Client: The target is a bacterial ferrous iron transporter FeoA-like domain-containing protein: MDPELSQLGKAEASGDDAQNAVPLTQLPTGRQARIVRVVHDHDGHWRKLSALGIVPGAIVVLQQRFPTYAMRVGMSTVAVDKQLAQLIWVTPL

The starting design is an 88-residue minibinder: MEWWVKEAEKALKDVYKEVEKAGGRKLSLVFEVKNLYGVDLAEEMKIADYIRKKVKKFMKKKGIKSKKLEVLPVLYSDDPHRFLVMIA

Predicted starting complex, target first:
């Protein structure tokens, strides 16, 4: 954590620092996390994820990893394959 | 009647077998609906809802109870149209 953040009067980067982000595939099931970024893939799958609420700042809970990744986002459940799950970077809360 | 119903019904034959085998226990099953040409996410959501309704009706017919039934399209990095059925 950079001490200059305290001088700016906000600690908003401390809990959301990308240094602590992991791909969704590494989040334990049942663990709550904040999405910090979604990698923009060549085929543009990030657009479908965005349409389903998978965007920076959203809170997710991973529900299962098998047979496919399923996560709760807001009031909805979203299912993705492993390759797409790897595009979703989260900081565990 | 939607054009994809025939293909969804073909996939449902195997889904019904797995649902009956589980008998109300937890089930998480991915399956493919073939021959879905030009289907976007909105249409996949309609297909998922159709499948959910059919599985619910099948469970009622068989006396199978659960706390929760969800059916979702699975977003894939490649082109197959697959769906997840979760029963708890």
């Amino acid at each position: 954590m950079d001490p200059e953040l305290s001088q700016l009067g906000k600690a908003e980067a401390s809990g959301d620092d990308a240094q602590n982000a992991v791909p969704l595939t590494q989040l334990p099931t049942g663990r709550q996390a904040r999405i910090v970024r979604v990698v923009h893939d060549h085929d543009g799958h990030w657009r479908k994820l965005s349409a389903l609420g998978i965007v920076p700042g959203a809170i997710v809970v991973l529900q299962q990893r098998f047979p496919t990744y399923a996560m709760r986002v807001g009031m909805s459940t979203v299912a993705v394959d492993k390759q797409l799950a790897q595009l979703i970077w989260v900081t565990p809360l | 009647m939607e054009w994809w119903v025939k293909e969804a019904e073909k996939a449902l034959k195997d889904v019904y077998k797995e649902v009956e085998k589980a008998g109300g226990r937890k089930l998480s099953l991915v399956f493919e609906v073939k021959n879905l040409y030009g289907v976007d996410l909105a249409e996949e959501m309609k297909i998922a809802d159709y499948i959910r309704k059919k599985v619910k009706k099948f469970m009622k017919k068989k006396g199978i109870k659960s706390k929760k039934l969800e059916v979702l399209p699975v977003l894939y990095s490649d082109d197959p149209h697959r769906f997840l059925v979760m029963i708890a």

How does it sit?

Consultant: All structures and binding outcomes here come from computation, not measurement. The binder's loop from Val74 to Ser77 lies against the target's Ala79 to Asp81 and nearby helices. Binder Ser28, Val30 and Leu84 meet the target around Gln64, Pro67 and Thr68. Each variant is compared with the reference, the best design so far.

Client: Binder Leu75 packs against target Lys48, Leu52 and Val80, and its backbone hydrogen-bonds to Ala79 and Asp81. Would L75V tighten or loosen the grip?

Consultant: Neither, the predictions suggest. Valine keeps the backbone bonds and Lys48, trading Leu52 and Val80 for target Leu49 and Leu84, while binder Leu72 loses Ala79. One set of hydrophobic contacts seems to replace another.

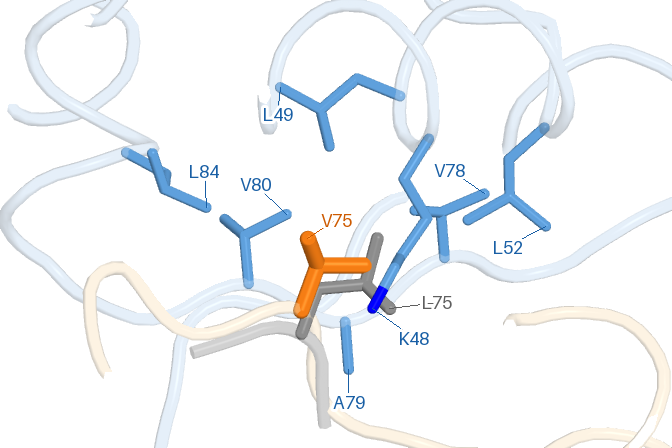
L75V near target Lys48, Leu49 and Leu52, with the old side chain gray, the new one orange and target residues blue. Throughout, dashed lines are the polar contacts of just the one model drawn; the description keeps to bonds found in a majority of the models.

Client: After L75F, at that same leucine, does the binder attach better?

Consultant: No, it is predicted to attach less well. Phenylalanine keeps leucine's contacts and adds target Val78, so lost contacts are not the explanation. The rigid ring may fit awkwardly.

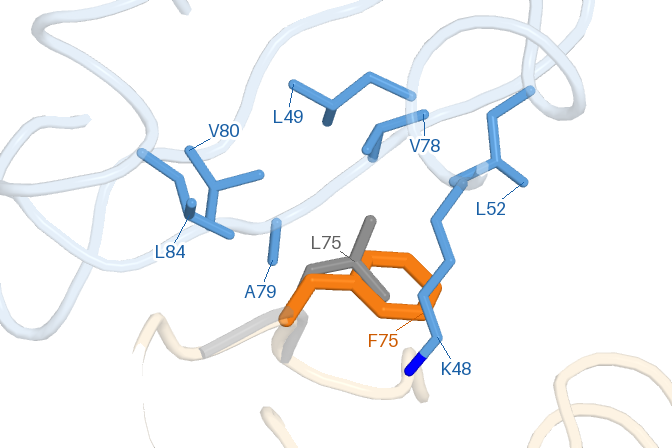
L75F among target Lys48, Leu52, Val78 and Val80.

Client: Binder Pro80, in a loop, has no steady target contact. Does P80R strengthen, weaken or preserve binding?

Consultant: Strengthens it, by this estimate, so P80R enters the reference. Arginine makes no steady contact either. Binder Lys68 is no longer near the similarly charged target Arg72, but binder Leu72 and Ser77 each lose a packing contact. Any benefit is probably indirect.

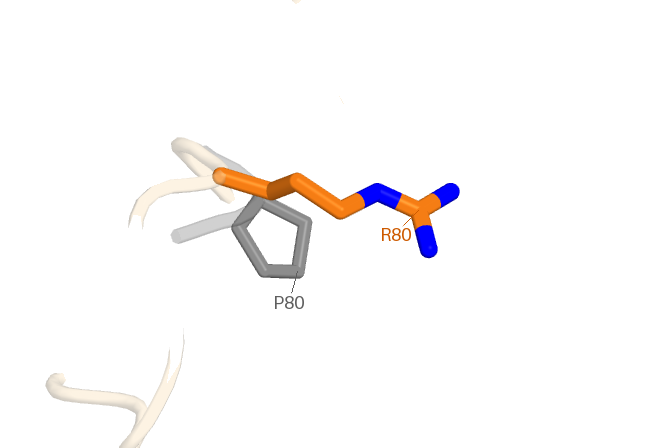
P80R, with no target residue close enough to draw.

Client: With L75Y replacing the leucine against target Lys48, Leu52 and Val80, would the binder hold more firmly?

Consultant: No, far less firmly in the model. The backbone bonds survive, but tyrosine loses Val80, and binder Leu84 loses target Thr68. A bulky ring with a polar hydroxyl probably suits this hydrophobic patch poorly.

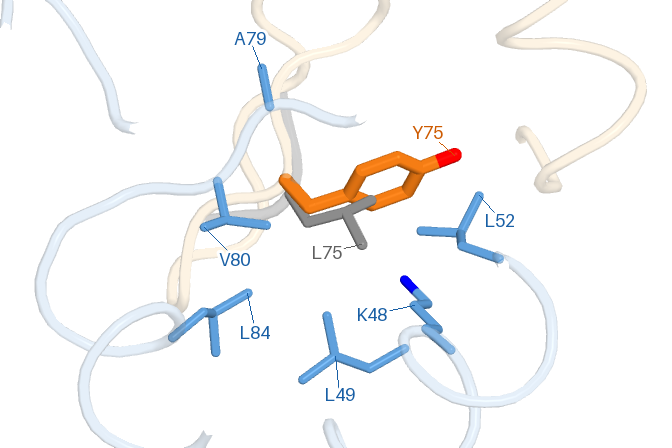
L75Y beside target Lys48, Leu52 and Val80.

Client: Binder Val74 rests on target Thr68, Ala79 and Val80. Would V74Y tighten or loosen the grip?

Consultant: Loosen it greatly, by prediction. The binder cannot be placed with confidence, so its contacts are uncertain. Tyrosine may simply be too large.

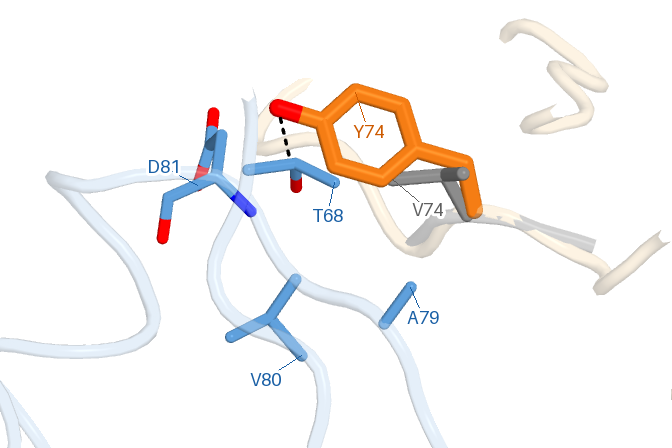
V74Y near target Thr68, Ala79 and Val80.

Client: Leu75 supplies both packing and backbone bonds. Does the binder attach better after L75P?

Consultant: No, predicted attachment is far worse. The packing and the bond to target Ala79 disappear, leaving the bond to Asp81. Proline has no backbone NH to donate, which likely explains the broken pairing.

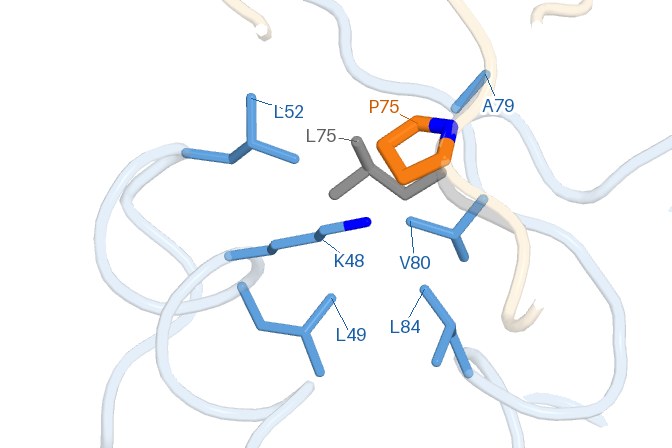
L75P near target Ala79 and Val80.

Client: Binder Glu70, on a strand, hydrogen-bonds to target Thr77. What is your estimate for E70Q?

Consultant: It preserves binding, by this estimate. Glutamine only grazes Thr77, so neither that bond nor the charge looks essential. Glu70 stays.

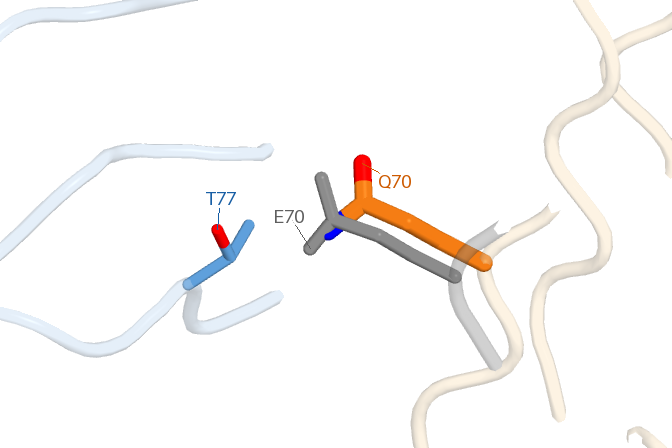
E70Q beside target Thr77.

Client: Would V74L, enlarging the valine against target Thr68, Ala79 and Val80, give a firmer hold?

Consultant: No, a far weaker one is predicted. Leucine touches the same residues, so the contacts don't explain it. Together with tyrosine, it suggests little room for anything larger than valine.

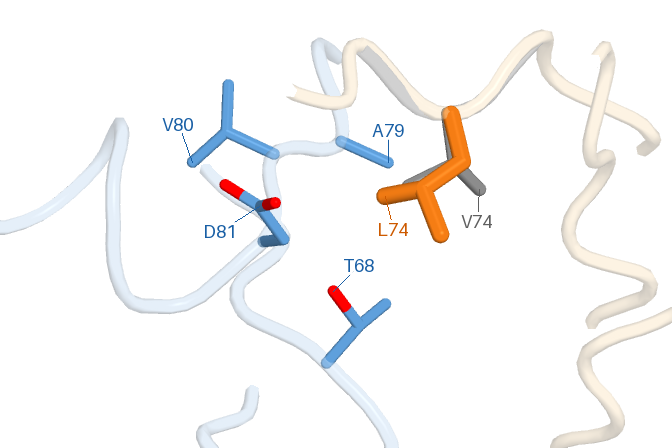
V74L against target Thr68, Ala79 and Val80.

Client: Binder Val30, on a strand, packs against target Pro67 and Thr68. Would V30L tighten or loosen the grip?

Consultant: Tighten it, in the model, and V30L joins P80R in the reference. Leucine touches only Pro67, and binder Lys68 is again near target Arg72, so the gain is not obvious from contacts. A longer side chain may cover the proline ring better.

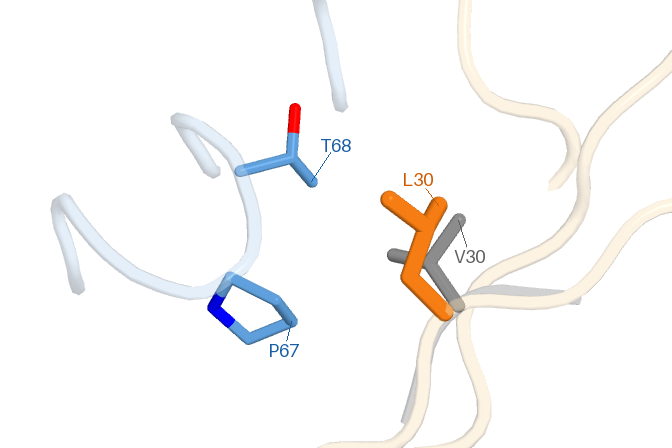
V30L beside target Pro67 and Thr68.

Client: In the reference, binder Tyr76 leans on target Asp81. Does the binder attach better after Y76S?

Consultant: Yes, far better by prediction, and Y76S is carried forward. Serine merely brushes target His45, Asp81 and Leu84, but other binder residues gain contacts: Leu30 with Thr68, Leu75 with Leu49, and Ser77 with target Leu84. Removing the ring probably lets the loop settle closer.

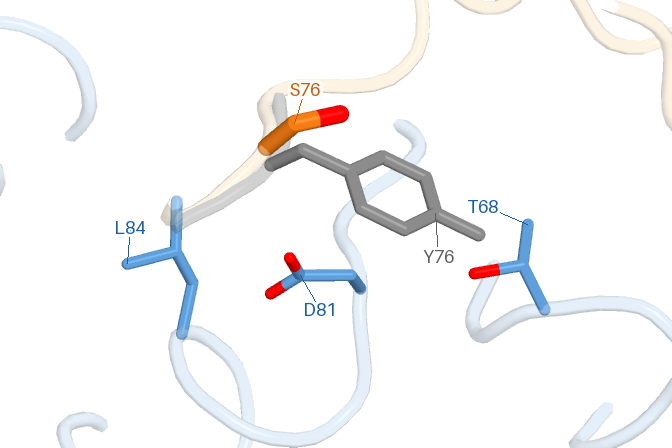
Y76S near target Thr68, Asp81 and Leu84.

Client: Binder Leu30 now touches both target Pro67 and Thr68. Does L30M strengthen, weaken or preserve binding?

Consultant: Preserves it, by this estimate. Methionine keeps both contacts, consistent with a site that accepts either of these longer hydrophobic side chains. Leucine stays.

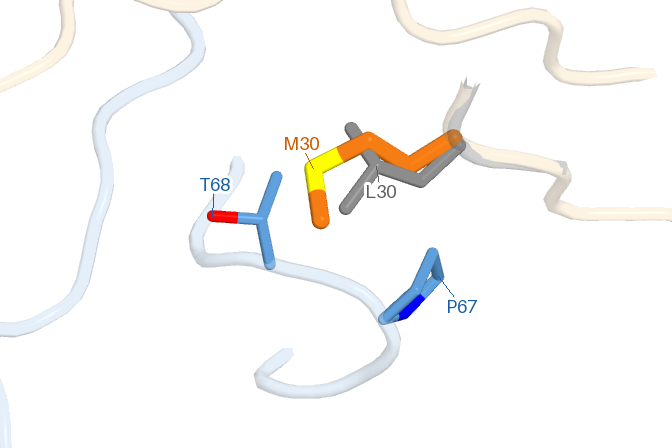
L30M against target Pro67 and Thr68.

Client: Binder Asp14, in the first helix, makes no lasting target contact. Would D14N give a firmer hold?

Consultant: No, the predicted hold is about the same. Asparagine makes no lasting contact either, so this charge probably matters little.

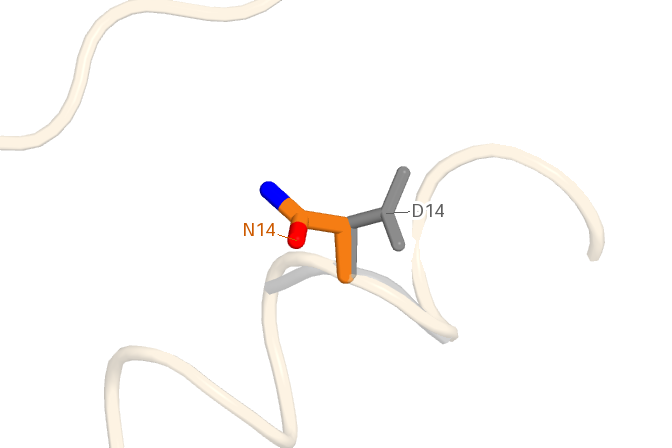
D14N, with no target residue near enough to show.

Client: Binder Arg80 also lacks a steady partner on the target. Would R80K tighten or loosen the grip?

Consultant: Neither is expected. Lysine likewise finds no partner. The earlier gain may come from positive charge or from removing proline, and these variants cannot separate the two. Arginine stays.

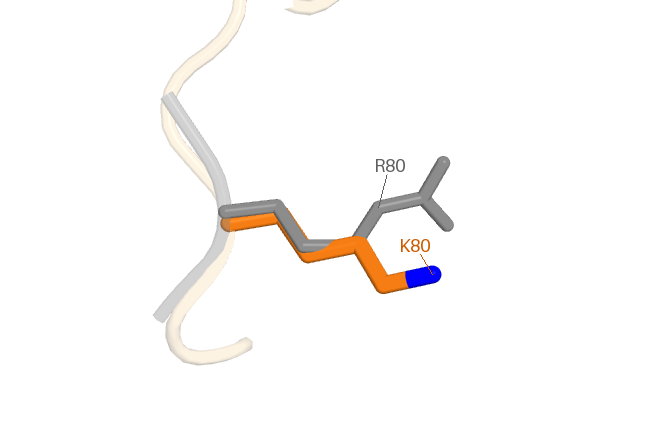
R80K, with no target residue within drawing range.

Client: Glu70 still hydrogen-bonds to target Thr77. Does E70Q improve attachment in the current reference?

Consultant: No, it is predicted to be about as before. This time glutamine keeps the bond, as an amide can. Again the charge seems dispensable.

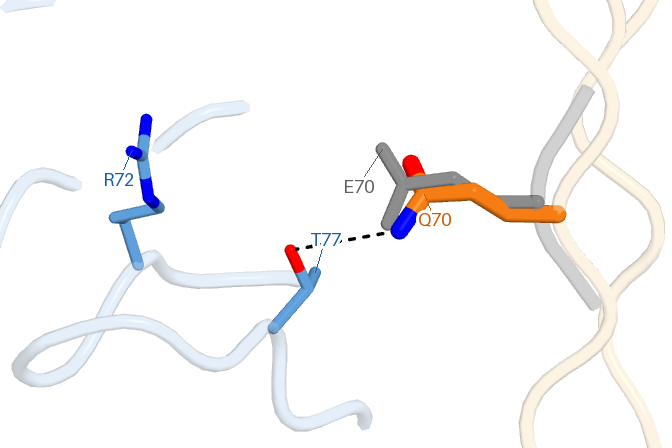
E70Q near target Arg72 and Thr77.

Client: Binder Ser76 only skims target His45, Asp81 and Leu84. What is your estimate for S76D?

Consultant: Binding is preserved, by this estimate, although aspartate brings negative charge close to Asp81. That suggests small size matters more here than charge. Serine stays.

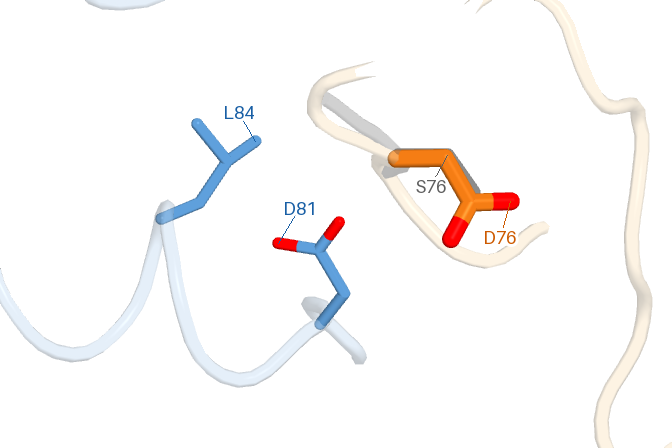
S76D beside target Asp81 and Leu84.

Client: Binder Leu75 now packs against target Lys48, Leu49, Leu52 and Val80. Would L75G give a firmer hold?

Consultant: No, the modelled hold is weaker. Glycine keeps both backbone bonds but none of the packing. Binder Leu41 gains target Ala51, and Ser76 gains a backbone hydrogen bond to Lys48, but these apparently cannot make up for the missing side chain.

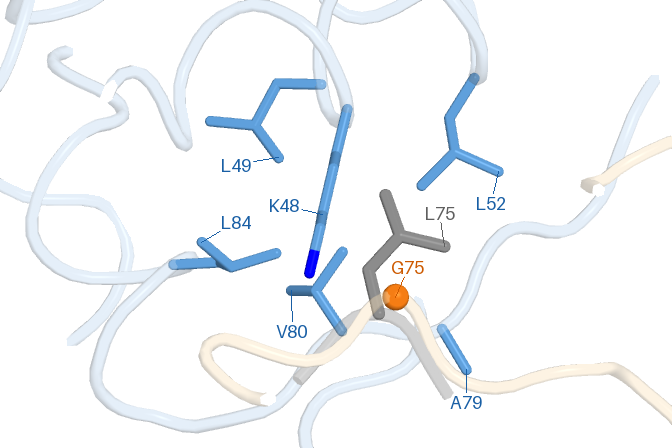
L75G near target Lys48, Leu49, Leu52 and Val80.

Client: Binder Leu41, in the second helix, touches target Leu52. Would L41A tighten or loosen the grip?

Consultant: Neither, by prediction. Alanine loses that contact, and binder Leu75 exchanges Leu52 for target Leu84. Leu41 seems peripheral, and the reference is unchanged.

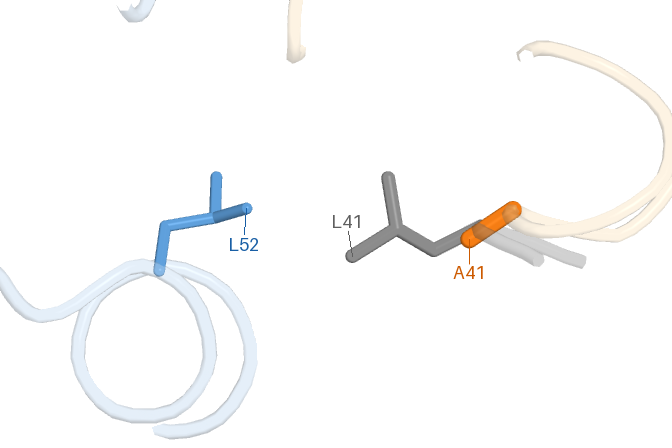
L41A beside target Leu52.

Client: Which design is best overall?

Consultant: V30L+Y76S+P80R, with a confidently modelled interface and far better predicted binding than the start: MEWWVKEAEKALKDVYKEVEKAGGRKLSLLFEVKNLYGVDLAEEMKIADYIRKKVKKFMKKKGIKSKKLEVLPVLSSDDRHRFLVMIA

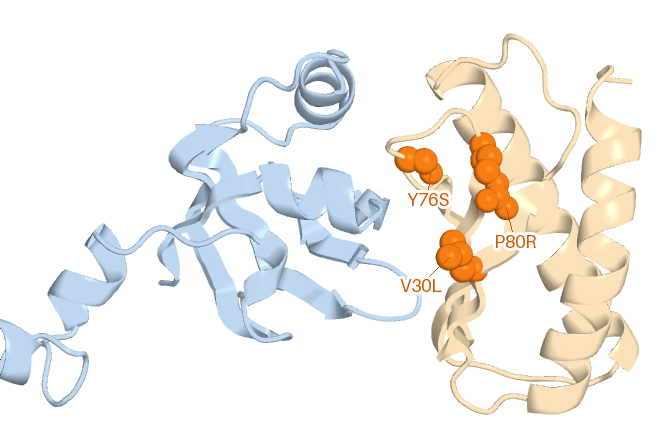
The final complex, with the target pale blue, the binder pale orange and side chains that differ from the start as orange spheres.

Client: What does this target want from a binder?

Consultant: The predictions favor a closely fitting loop at binder positions 74 to 77. They favor valine at 74, against target Thr68, Ala79 and Val80. Position 75 suits leucine or valine on the patch around target Lys48 and Leu49, with a backbone able to bond to Ala79 and Asp81. Position 76 does best small. Ser77 hydrogen-bonds to target His45, Asp81 and Gln83, though no variant tests it.

Beyond that loop, they favor leucine or methionine at binder position 30, over target Pro67 and Thr68, and arginine or lysine over proline at 80. Binder positions 14, 41 and 70 tolerate the changes tried. The choices they disfavor are leucine or tyrosine at 74, aromatic rings, proline or glycine at 75, and tyrosine at 76.